How does a small protein grip a surface that mixes exposed leucines and a tryptophan with charges of both signs? It must cover the greasy patches while offering partners to the polar groups it pulls away from water. Here a 68-residue minibinder faces that problem on a helicase associated domain-containing protein from Streptomyces, possibly a single domain of it.

Target: MFLRTRVLLPDSEIWLTGYNTLRTWVREHGHARVPSDTTVKSGDDDGTYGLGAWVSEQRRAFKAGTLKAWRVDLLNEVGMVWSVTRGSGGT

Starting binder: SNLLYTADDIEEMAEMMKKSDDPEIFYRVFKKNEDKIKSQSPGLAELYEKYLPEFEEIVKEKEAEKQQ

The two are predicted to dock like this:
């Protein structure tokens, strides 16, 4: 049996952290429209996580065509918004 | 999405699913993309069928933990 990739690469572990943070945020707020400057506590007293920046990075990677298919599909599952329009809502 | 899956993607999903506190999301995505993945090649179709029981087992084990 050949060795397989059974251990997450560091990039994948970083991605899972952001995804889990987004899932928690969506559970608390009911949507995935995360403000770009949003930070959340990271589980220590002084640590924060830049969720808004992470979401923006996913959006940029999606537009550039570099975001892996399964990551796109997982983000869609939680209601990810890929497009940012200047005029909101037609109001 | 319209992006293609790879064999490494499926394996990576399985590893992330094992570490997730909500593996059902990974399972739903895997199932929603069944036709897309299986239509990419006979090799991916075979790999999909190989991993499907593993994904089901992970979800089943997580459900049993919630009942305890």
């Amino acid at each position: 049996m050949f060795l397989r990739t059974r251990v997450l690469l560091p990039d994948s572990e970083i991605w899972l952290t952001g995804y889990n943070t987004l899932r928690t945020w969506v559970r608390e707020h009911g949507h995935a429209r995360v403000p770009s400057d949003t930070t959340v506590k990271s589980g220590d007293d002084d640590g924060t996580y830049g969720l808004g920046a992470w979401v923006s990075e996913q959006r940029r990677a999606f537009k550039a065509g570099t975001l892996k298919a399964w990551r796109v599909d997982l983000l869609n599952e939680v209601g990810m918004v890929w497009s940012v329009t200047r005029g909101s809502g037609g109001t | 999405s319209n992006l293609l899956y790879t064999a490494d993607d499926i394996e990576e999903m399985a590893e992330m699913m094992k570490k997730s506190d909500d593996p059902e999301i990974f399972y739903r995505v895997f199932k929603k993309n069944e036709d897309k993945i299986k239509s990419q090649s006979p090799g991916l179709a075979e790999l999909y069928e190989k991993y499907l029981p593993e994904f089901e087992e992970i979800v089943k084990e997580k459900e049993a933990e919630k009942q305890q």

All structures and outcomes here are computed, with binding estimated from a modelled interface rather than measured. Edited residues always belong to the binder, and the partners they touch belong to the target.

What happens with Tyr5Trp, Phe26Tyr and Arg28Asn? Tyr5 lies against Ala69 and Trp70 and both touches and hydrogen-bonds Asp73, Phe26 meets Leu74, and Arg28 forms a salt bridge with Glu77.

Result: Predicted binding is essentially unchanged, so the starting design remains the current lead. Trp5 loses Ala69 and Asn28 loses the salt bridge, while Tyr26 adds Leu16 and Tyr19. Gains and losses may cancel.

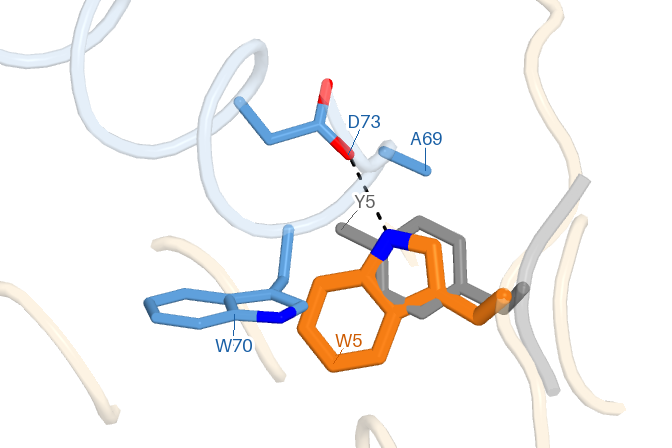
Tyr5Trp beside Ala69, Trp70 and Asp73, with the old side chain gray, the new one orange and target residues blue. Dashes in these pictures mark polar contacts in a single prediction; only those that persist from model to model count as bonds in the text.

How do Leu4Tyr and Glu15Ala fare? Leu4, in the opening loop, grazes Ala69, and Glu15, in the first helix, rests on Leu8.

Result: Predicted affinity is higher, and this variant becomes the current lead. Tyr4 still only grazes Ala69, but Ala15 touches both Arg6 and Leu8. A methyl group plausibly suits a leucine neighbor better than a carboxylate does, though either edit could contribute.

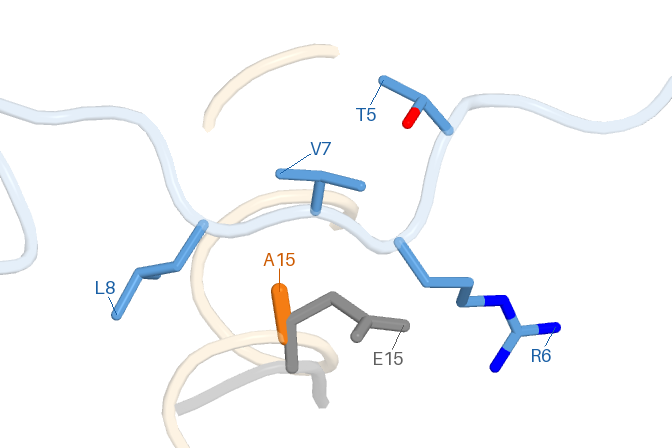
Glu15Ala with target Thr5, Arg6, Val7 and Leu8.

What about Ala15Val with Glu54Pro? Ala15 sits against Arg6 and Leu8, while Glu54, in the third helix, pairs with Arg6.

Result: The calculation disfavors this variant. Val15 retains only Leu8, and Pro54 has no lasting partner. Branched valine may fit poorly, or proline may disturb its helix.

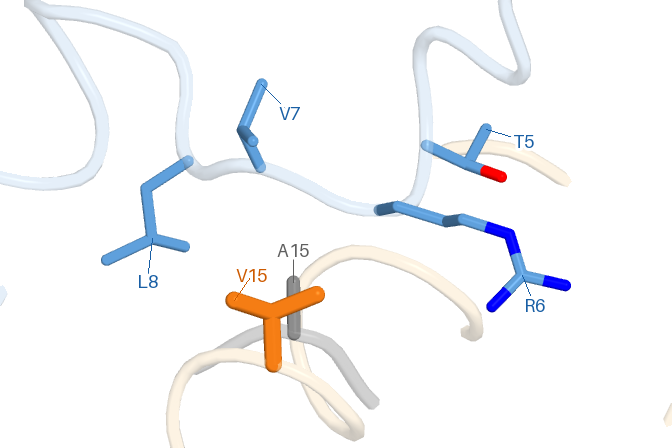
Ala15Val with target Arg6 and Leu8.

Suppose we combine Tyr5His, Ala15Lys and Lys19Glu? Tyr5 contacts Ala69, Trp70 and Asp73, Ala15 meets Arg6 and Leu8, and Lys19 touches Leu8 and pairs with Glu13.

Result: Predicted affinity is far lower. All three positions lose these contacts. The charges probably hurt, since Lys15 brings a positive group toward Arg6 and Glu19 puts an acid where Glu13 had a basic partner.

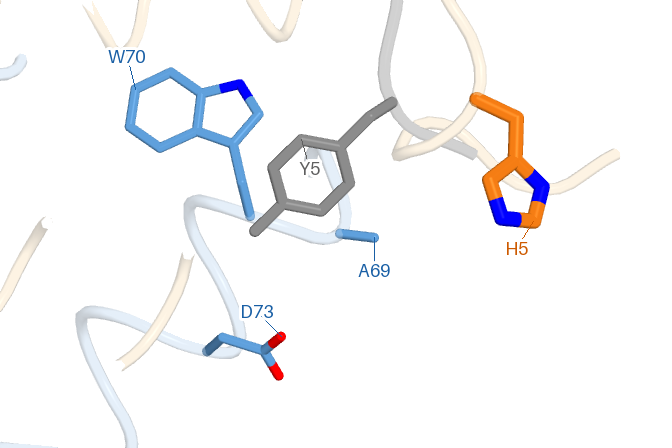
Tyr5His with target Ala69, Trp70 and Asp73.

What if two rings trade a hydroxyl, through Tyr5Phe and Phe26Tyr? Tyr5 touches Ala69 and Trp70 and hydrogen-bonds Asp73, while Phe26 lies on Leu74.

Result: Predicted binding stays about level, and the current lead stands. Phe5 keeps only Trp70 and Tyr26 keeps Leu74. The binder shifts, its Asn2 making a backbone hydrogen bond with Ala69 and its Lys32 switching from Glu77 to Asp73, which may offset the lost bond.

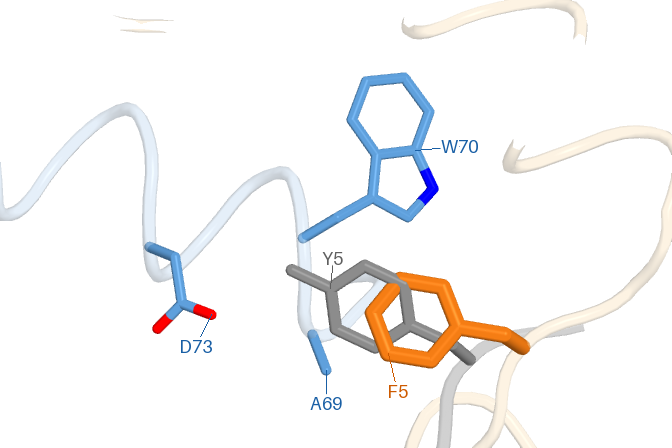
Tyr5Phe with target Ala69, Trp70 and Asp73.

Where do Ala7Val, Asp9Glu and Glu11Ala take us? Ala7 has no regular partner, Asp9 pairs with Lys68 and hydrogen-bonds Trp70, and Glu11 touches Arg4.

Result: This variant is predicted to bind more weakly. Val7 reaches Met1 and Ala11 meets Arg6, but Glu9 merely leans on Trp70. Its extra methylene may misplace the carboxylate for both polar interactions.

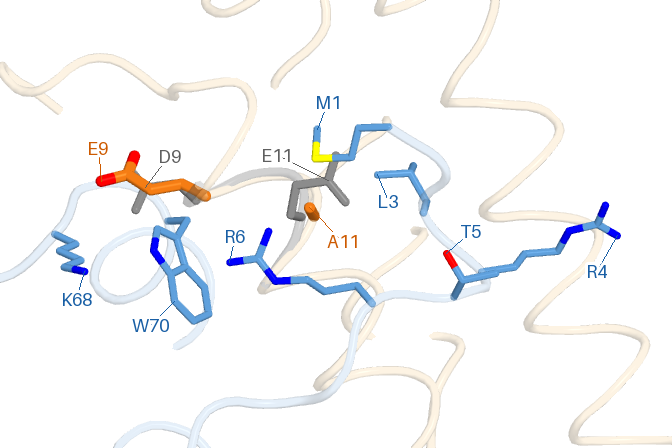
Asp9Glu and Glu11Ala with target Arg4, Arg6, Lys68 and Trp70.

What follows from Asp22Glu, Val29Ala and Glu54Ile? Asp22, in a loop, pairs with Arg23. Val29, in the second helix, touches Asp73, Leu74 and Glu77, and Glu54 pairs with Arg6.

Result: Predicted binding is improved, and all three edits enter the current lead. Glu22 bridges to both Arg23 and Arg27, Ala29 gives up Leu74, and Ile54 makes no persistent contact. The binder's Asp8, Glu11 and Glu12 now pair with Arg6. Better charge matching is a likely explanation, although no edit is isolated.

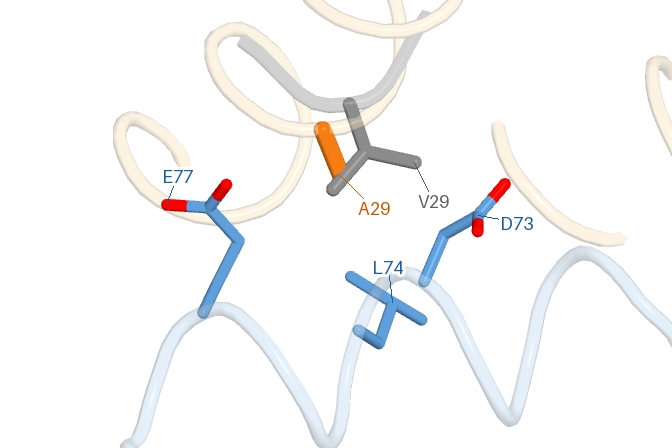
Val29Ala with target Asp73, Leu74 and Glu77.

How does the interface respond to Asp21Thr and Lys32Arg? Asp21 forms a salt bridge with Arg23, and Lys32 forms one with Glu77.

Result: Predicted affinity is lower. Arg32 preserves its pairing, whereas Thr21 drops away from the target, so the missing negative charge is the likelier cause. The binder's Asp9 also loses Lys68.

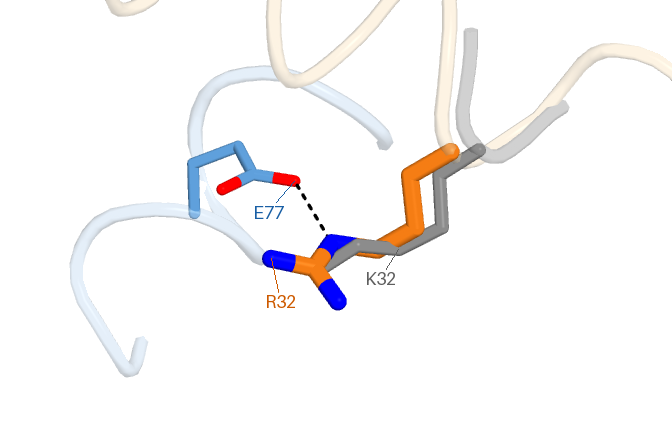
Lys32Arg with target Glu77.

What do Lys36Gly, Glu57Asn and Glu61Lys do? Lys36 pairs with Asp73. In the third helix, Glu57 brushes Leu3, and Glu61 brushes Met1 and Leu3.

Result: Predicted binding is greatly reduced. None of the new residues holds a contact. Glycine removes a salt bridge and may loosen the second helix, while the other edits take negative charge from a binder facing several arginines.

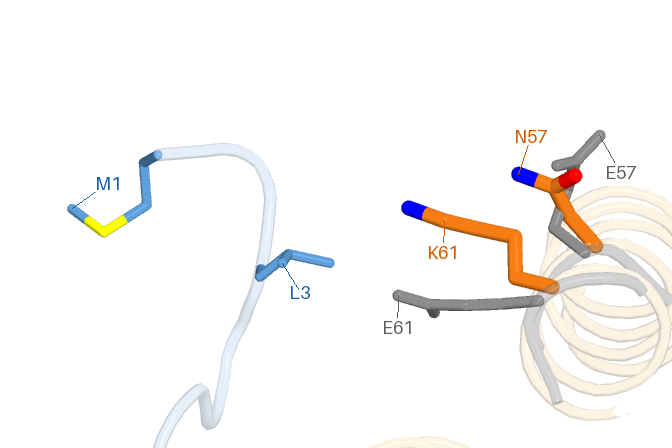
Glu57Asn and Glu61Lys with target Met1 and Leu3.

And Asp9Ile, Ala15Trp and Arg28His together? Asp9 engages Lys68 and Trp70, Ala15 lies against Arg6 and Leu8, and Arg28 pairs with Glu77.

Result: The calculation strongly disfavors them. Ile9 touches Trp70 without polar bonds, and His28 scarcely reaches Glu77. Trp15 meets Leu3 in place of its former partners, suggesting it is too bulky for alanine's spot.

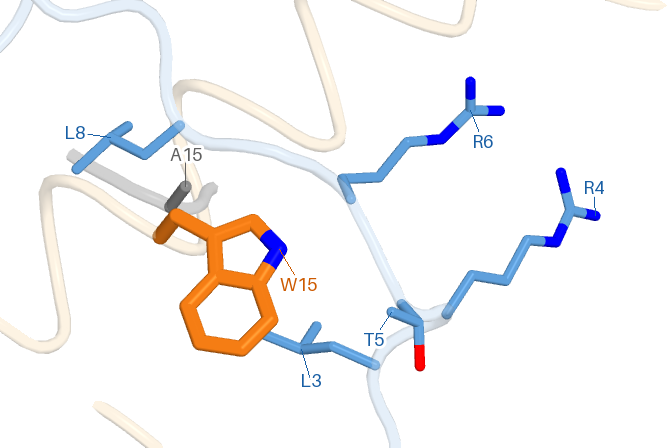
Ala15Trp with target Leu3, Arg6 and Leu8.

What comes of Asp21Gln with Ile25Tyr? Asp21 pairs with Arg23, and Ile25 rests against Arg23 and Glu77.

Result: Predicted binding is reduced. Tyr25 adds Val78 and a hydrogen bond to Arg27, but Gln21 has no steady partner. The binder shifts and its Asp9 loses both polar links, so the ring's local gains may come at a wider cost.

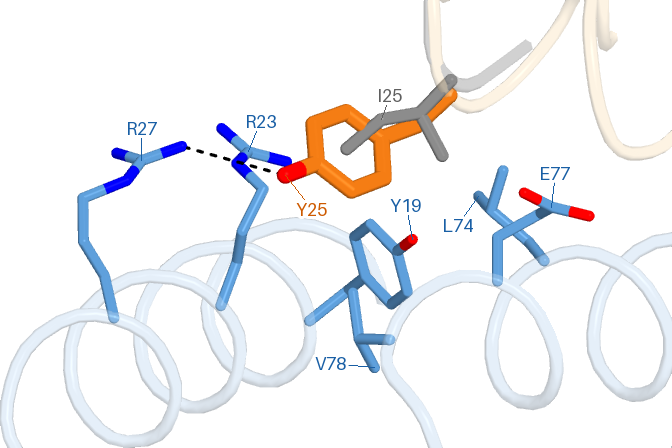
Ile25Tyr with target Arg23, Arg27, Glu77 and Val78.

What if we introduce positive charge with Glu12Lys and Ile25Arg? Glu12 pairs with Arg6, hydrogen-bonds Ser12 and the Leu9 backbone, and touches Leu8 and Trp70. Ile25 contacts Arg23 and Glu77.

Result: This variant is predicted to bind much more weakly. Lys12 loses the whole network, and Arg25 pairs with Glu77 but sits close to Arg23. Repulsion from the target's arginines probably contributes at both places.

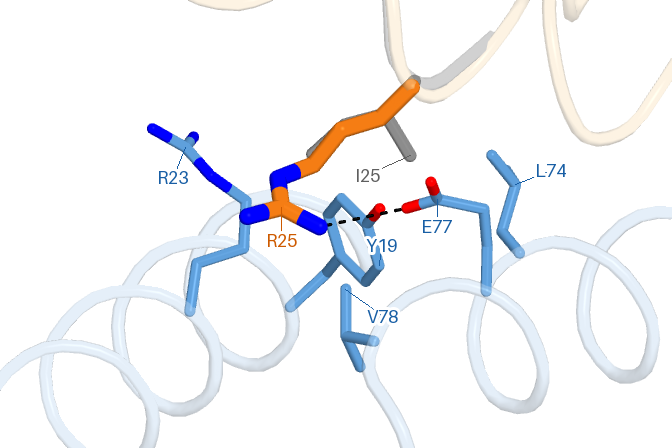
Ile25Arg with target Arg23, Glu77 and Val78.

How do Leu3Met, Met16Phe and Asp21Glu compare with the current lead? The binder's Leu3 skims Ala69, Met16 nestles among Leu8, Ser12, Trp15, Leu16 and Trp70, and Asp21 pairs with Arg23.

Result: Predicted affinity falls steeply. Met3 finds Val72, but Phe16 keeps only Ser12 and Trp70, and Glu21 loses Arg23 despite its charge. A rigid ring may be unable to follow the contours that flexible methionine fills.

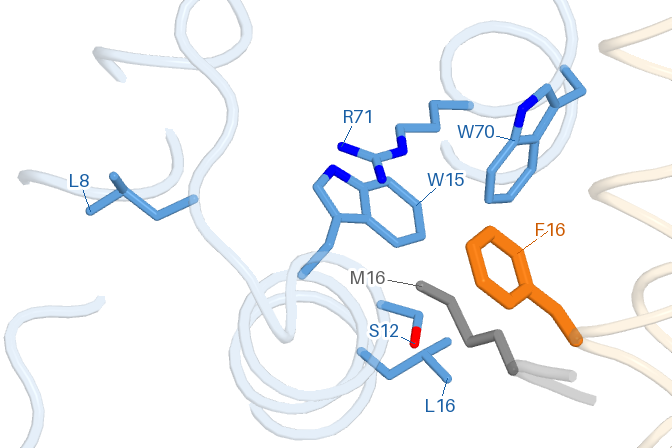
Met16Phe with target Leu8, Ser12, Trp15, Leu16 and Trp70.

What should we expect from Asp9Tyr and Asn33Gly? Asp9 bonds with Lys68 and Trp70, and Asn33 hydrogen-bonds Asp73.

Result: Predicted affinity is much lower. Tyr9 lies on Trp70 without either bond, Gly33 hardly touches Asp73, and the binder's Met13 loses Trp70 and Leu74. Aromatic contact apparently cannot make up for these losses.

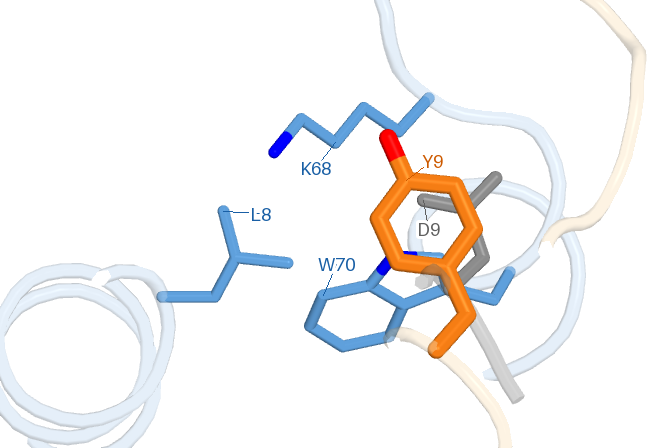
Asp9Tyr with target Lys68 and Trp70.

What happens when Glu12Lys is paired with Glu57Arg? Glu12 has its network around Arg6, Leu9 and Ser12, while Glu57 only skims Leu3.

Result: The variant is disfavored by the calculation. Lys12 touches only Trp70, Arg57 has no stable contact, and the binder's Asp8 and Glu11 lose Arg6. Reversing charge near that arginine seems to unsettle neighboring pairs too.

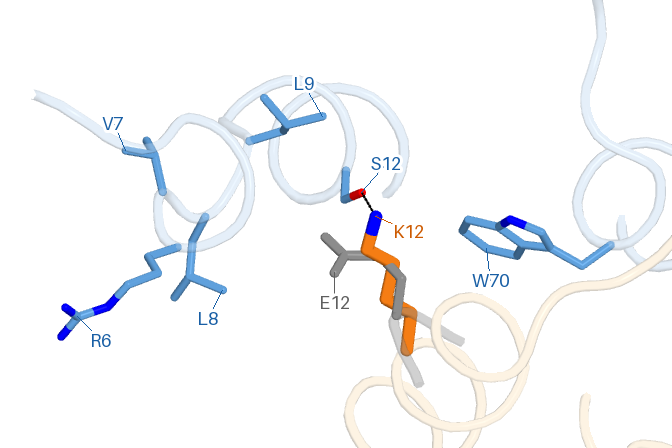
Glu12Lys with target Arg6, Leu9, Ser12 and Trp70.

What about Asp8Glu, Phe26Val and Glu61Leu? Asp8 pairs with Arg6, Phe26 rests on Leu74, and Glu61 grazes Met1 and Leu3.

Result: Weaker binding is predicted. Glu8 and Val26 keep their partners and Leu61 settles on Leu3, so the edited positions' contacts do not explain it. Elsewhere, the binder's Asp9 loses Lys68 and its Met13 loses Leu74.

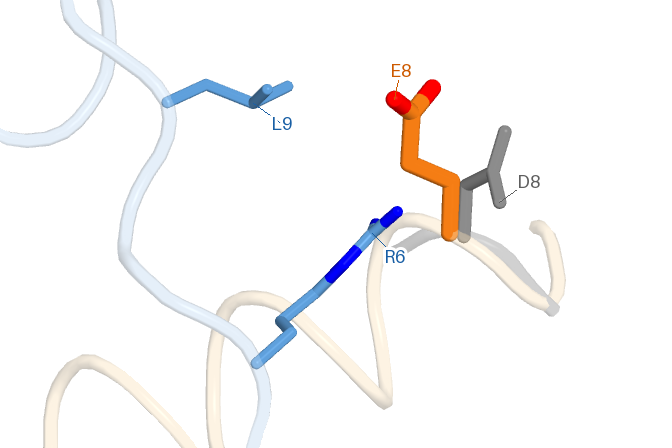
Asp8Glu with target Arg6 and Leu9.

How does the site take Glu12Met, Ile25Met and Ala29Val? Glu12 bonds with Arg6, Leu9 and Ser12, Ile25 touches Arg23 and Glu77, and Ala29 touches Asp73 and Glu77.

Result: Predicted binding is sharply reduced. Met25 trades Arg23 for Val78, and Val29 regains Leu74. Met12 touches Ser12 and Trp70 but makes none of glutamate's polar bonds, probably the main cost.

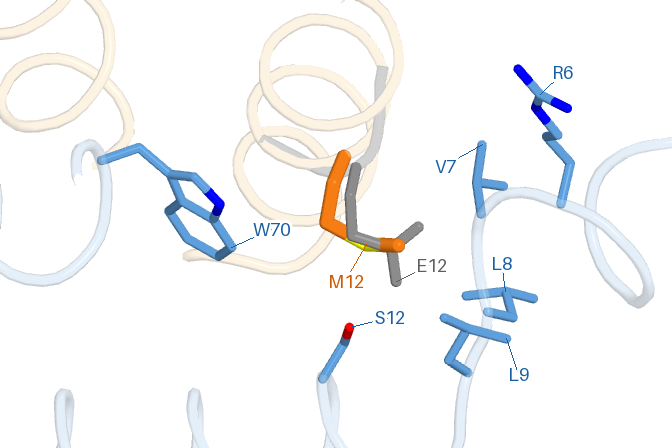
Glu12Met with target Arg6, Leu9, Ser12 and Trp70.

What do Glu12Gln, Lys18Tyr and Ala29Met bring? Glu12 combines its Arg6 salt bridge with hydrogen bonds, Lys18 brushes Leu3 and Thr5, and Ala29 meets Asp73 and Glu77.

Result: Predicted affinity drops. Tyr18 rests on Leu3 and Met29 adds Leu74. Gln12 hydrogen-bonds Ser12 and the backbone of Val7 and Leu9 but loses Arg6, suggesting that the charge itself matters.

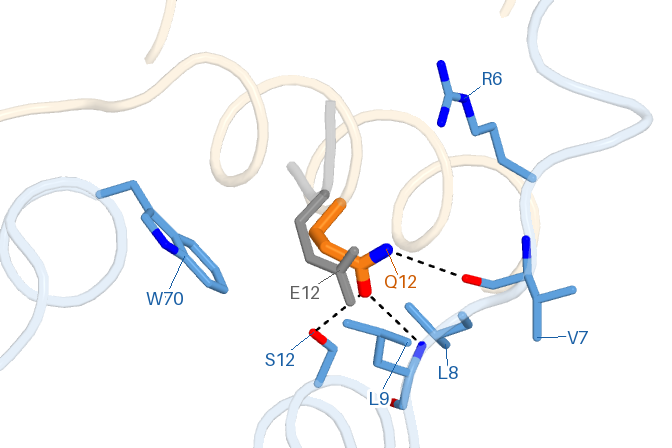
Glu12Gln with target Arg6, Val7, Leu9 and Ser12.

The best design overall carries Leu4Tyr, Glu15Ala, Asp22Glu, Val29Ala and Glu54Ile. It has a confidently modelled interface and is predicted to bind much more tightly than the starting binder.

Final binder: SNLYYTADDIEEMAAMMKKSDEPEIFYRAFKKNEDKIKSQSPGLAELYEKYLPIFEEIVKEKEAEKQQ

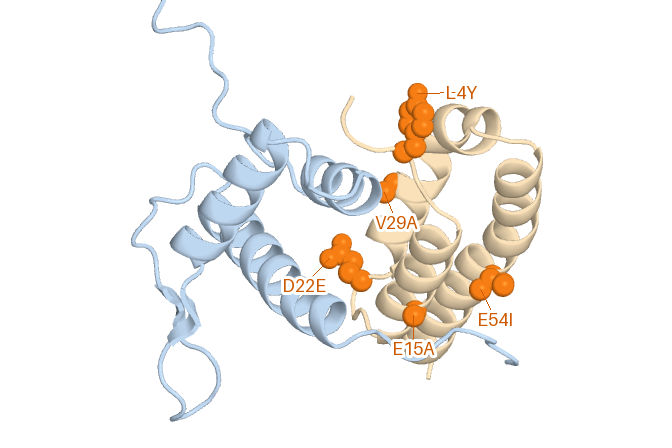
The final complex, with the target pale blue, the binder pale orange and side chains that differ from the start as orange spheres.

So what does this target want? Since every variant combines edits, the lessons for single positions are inferences. The predictions favor a nonpolar center, with the binder's Met13, Met16 and Phe26 covering the target's Trp70, Leu74 and nearby leucines. They favor small alanines at binder positions 15 and 29 and a ring at 5, where tyrosine, tryptophan and phenylalanine all appear tolerated.

Around that center they favor matched charges. The binder's Glu12, helped by Asp8 and Glu11, faces Arg6, its Asp9 engages Lys68 and Trp70, and its Asp21 and Glu22 meet Arg23, with Glu22 also reaching Arg27. The binder's Arg28, Lys32, Asn33 and Lys36 answer the acidic Asp73 and Glu77. The calculations argue against removing the acids at binder positions 9, 12 and 21, lengthening those at 9 and 21, adding bulk at 15, a rigid ring at 16, glycine at 33 or 36, and positive charge near the target's arginines.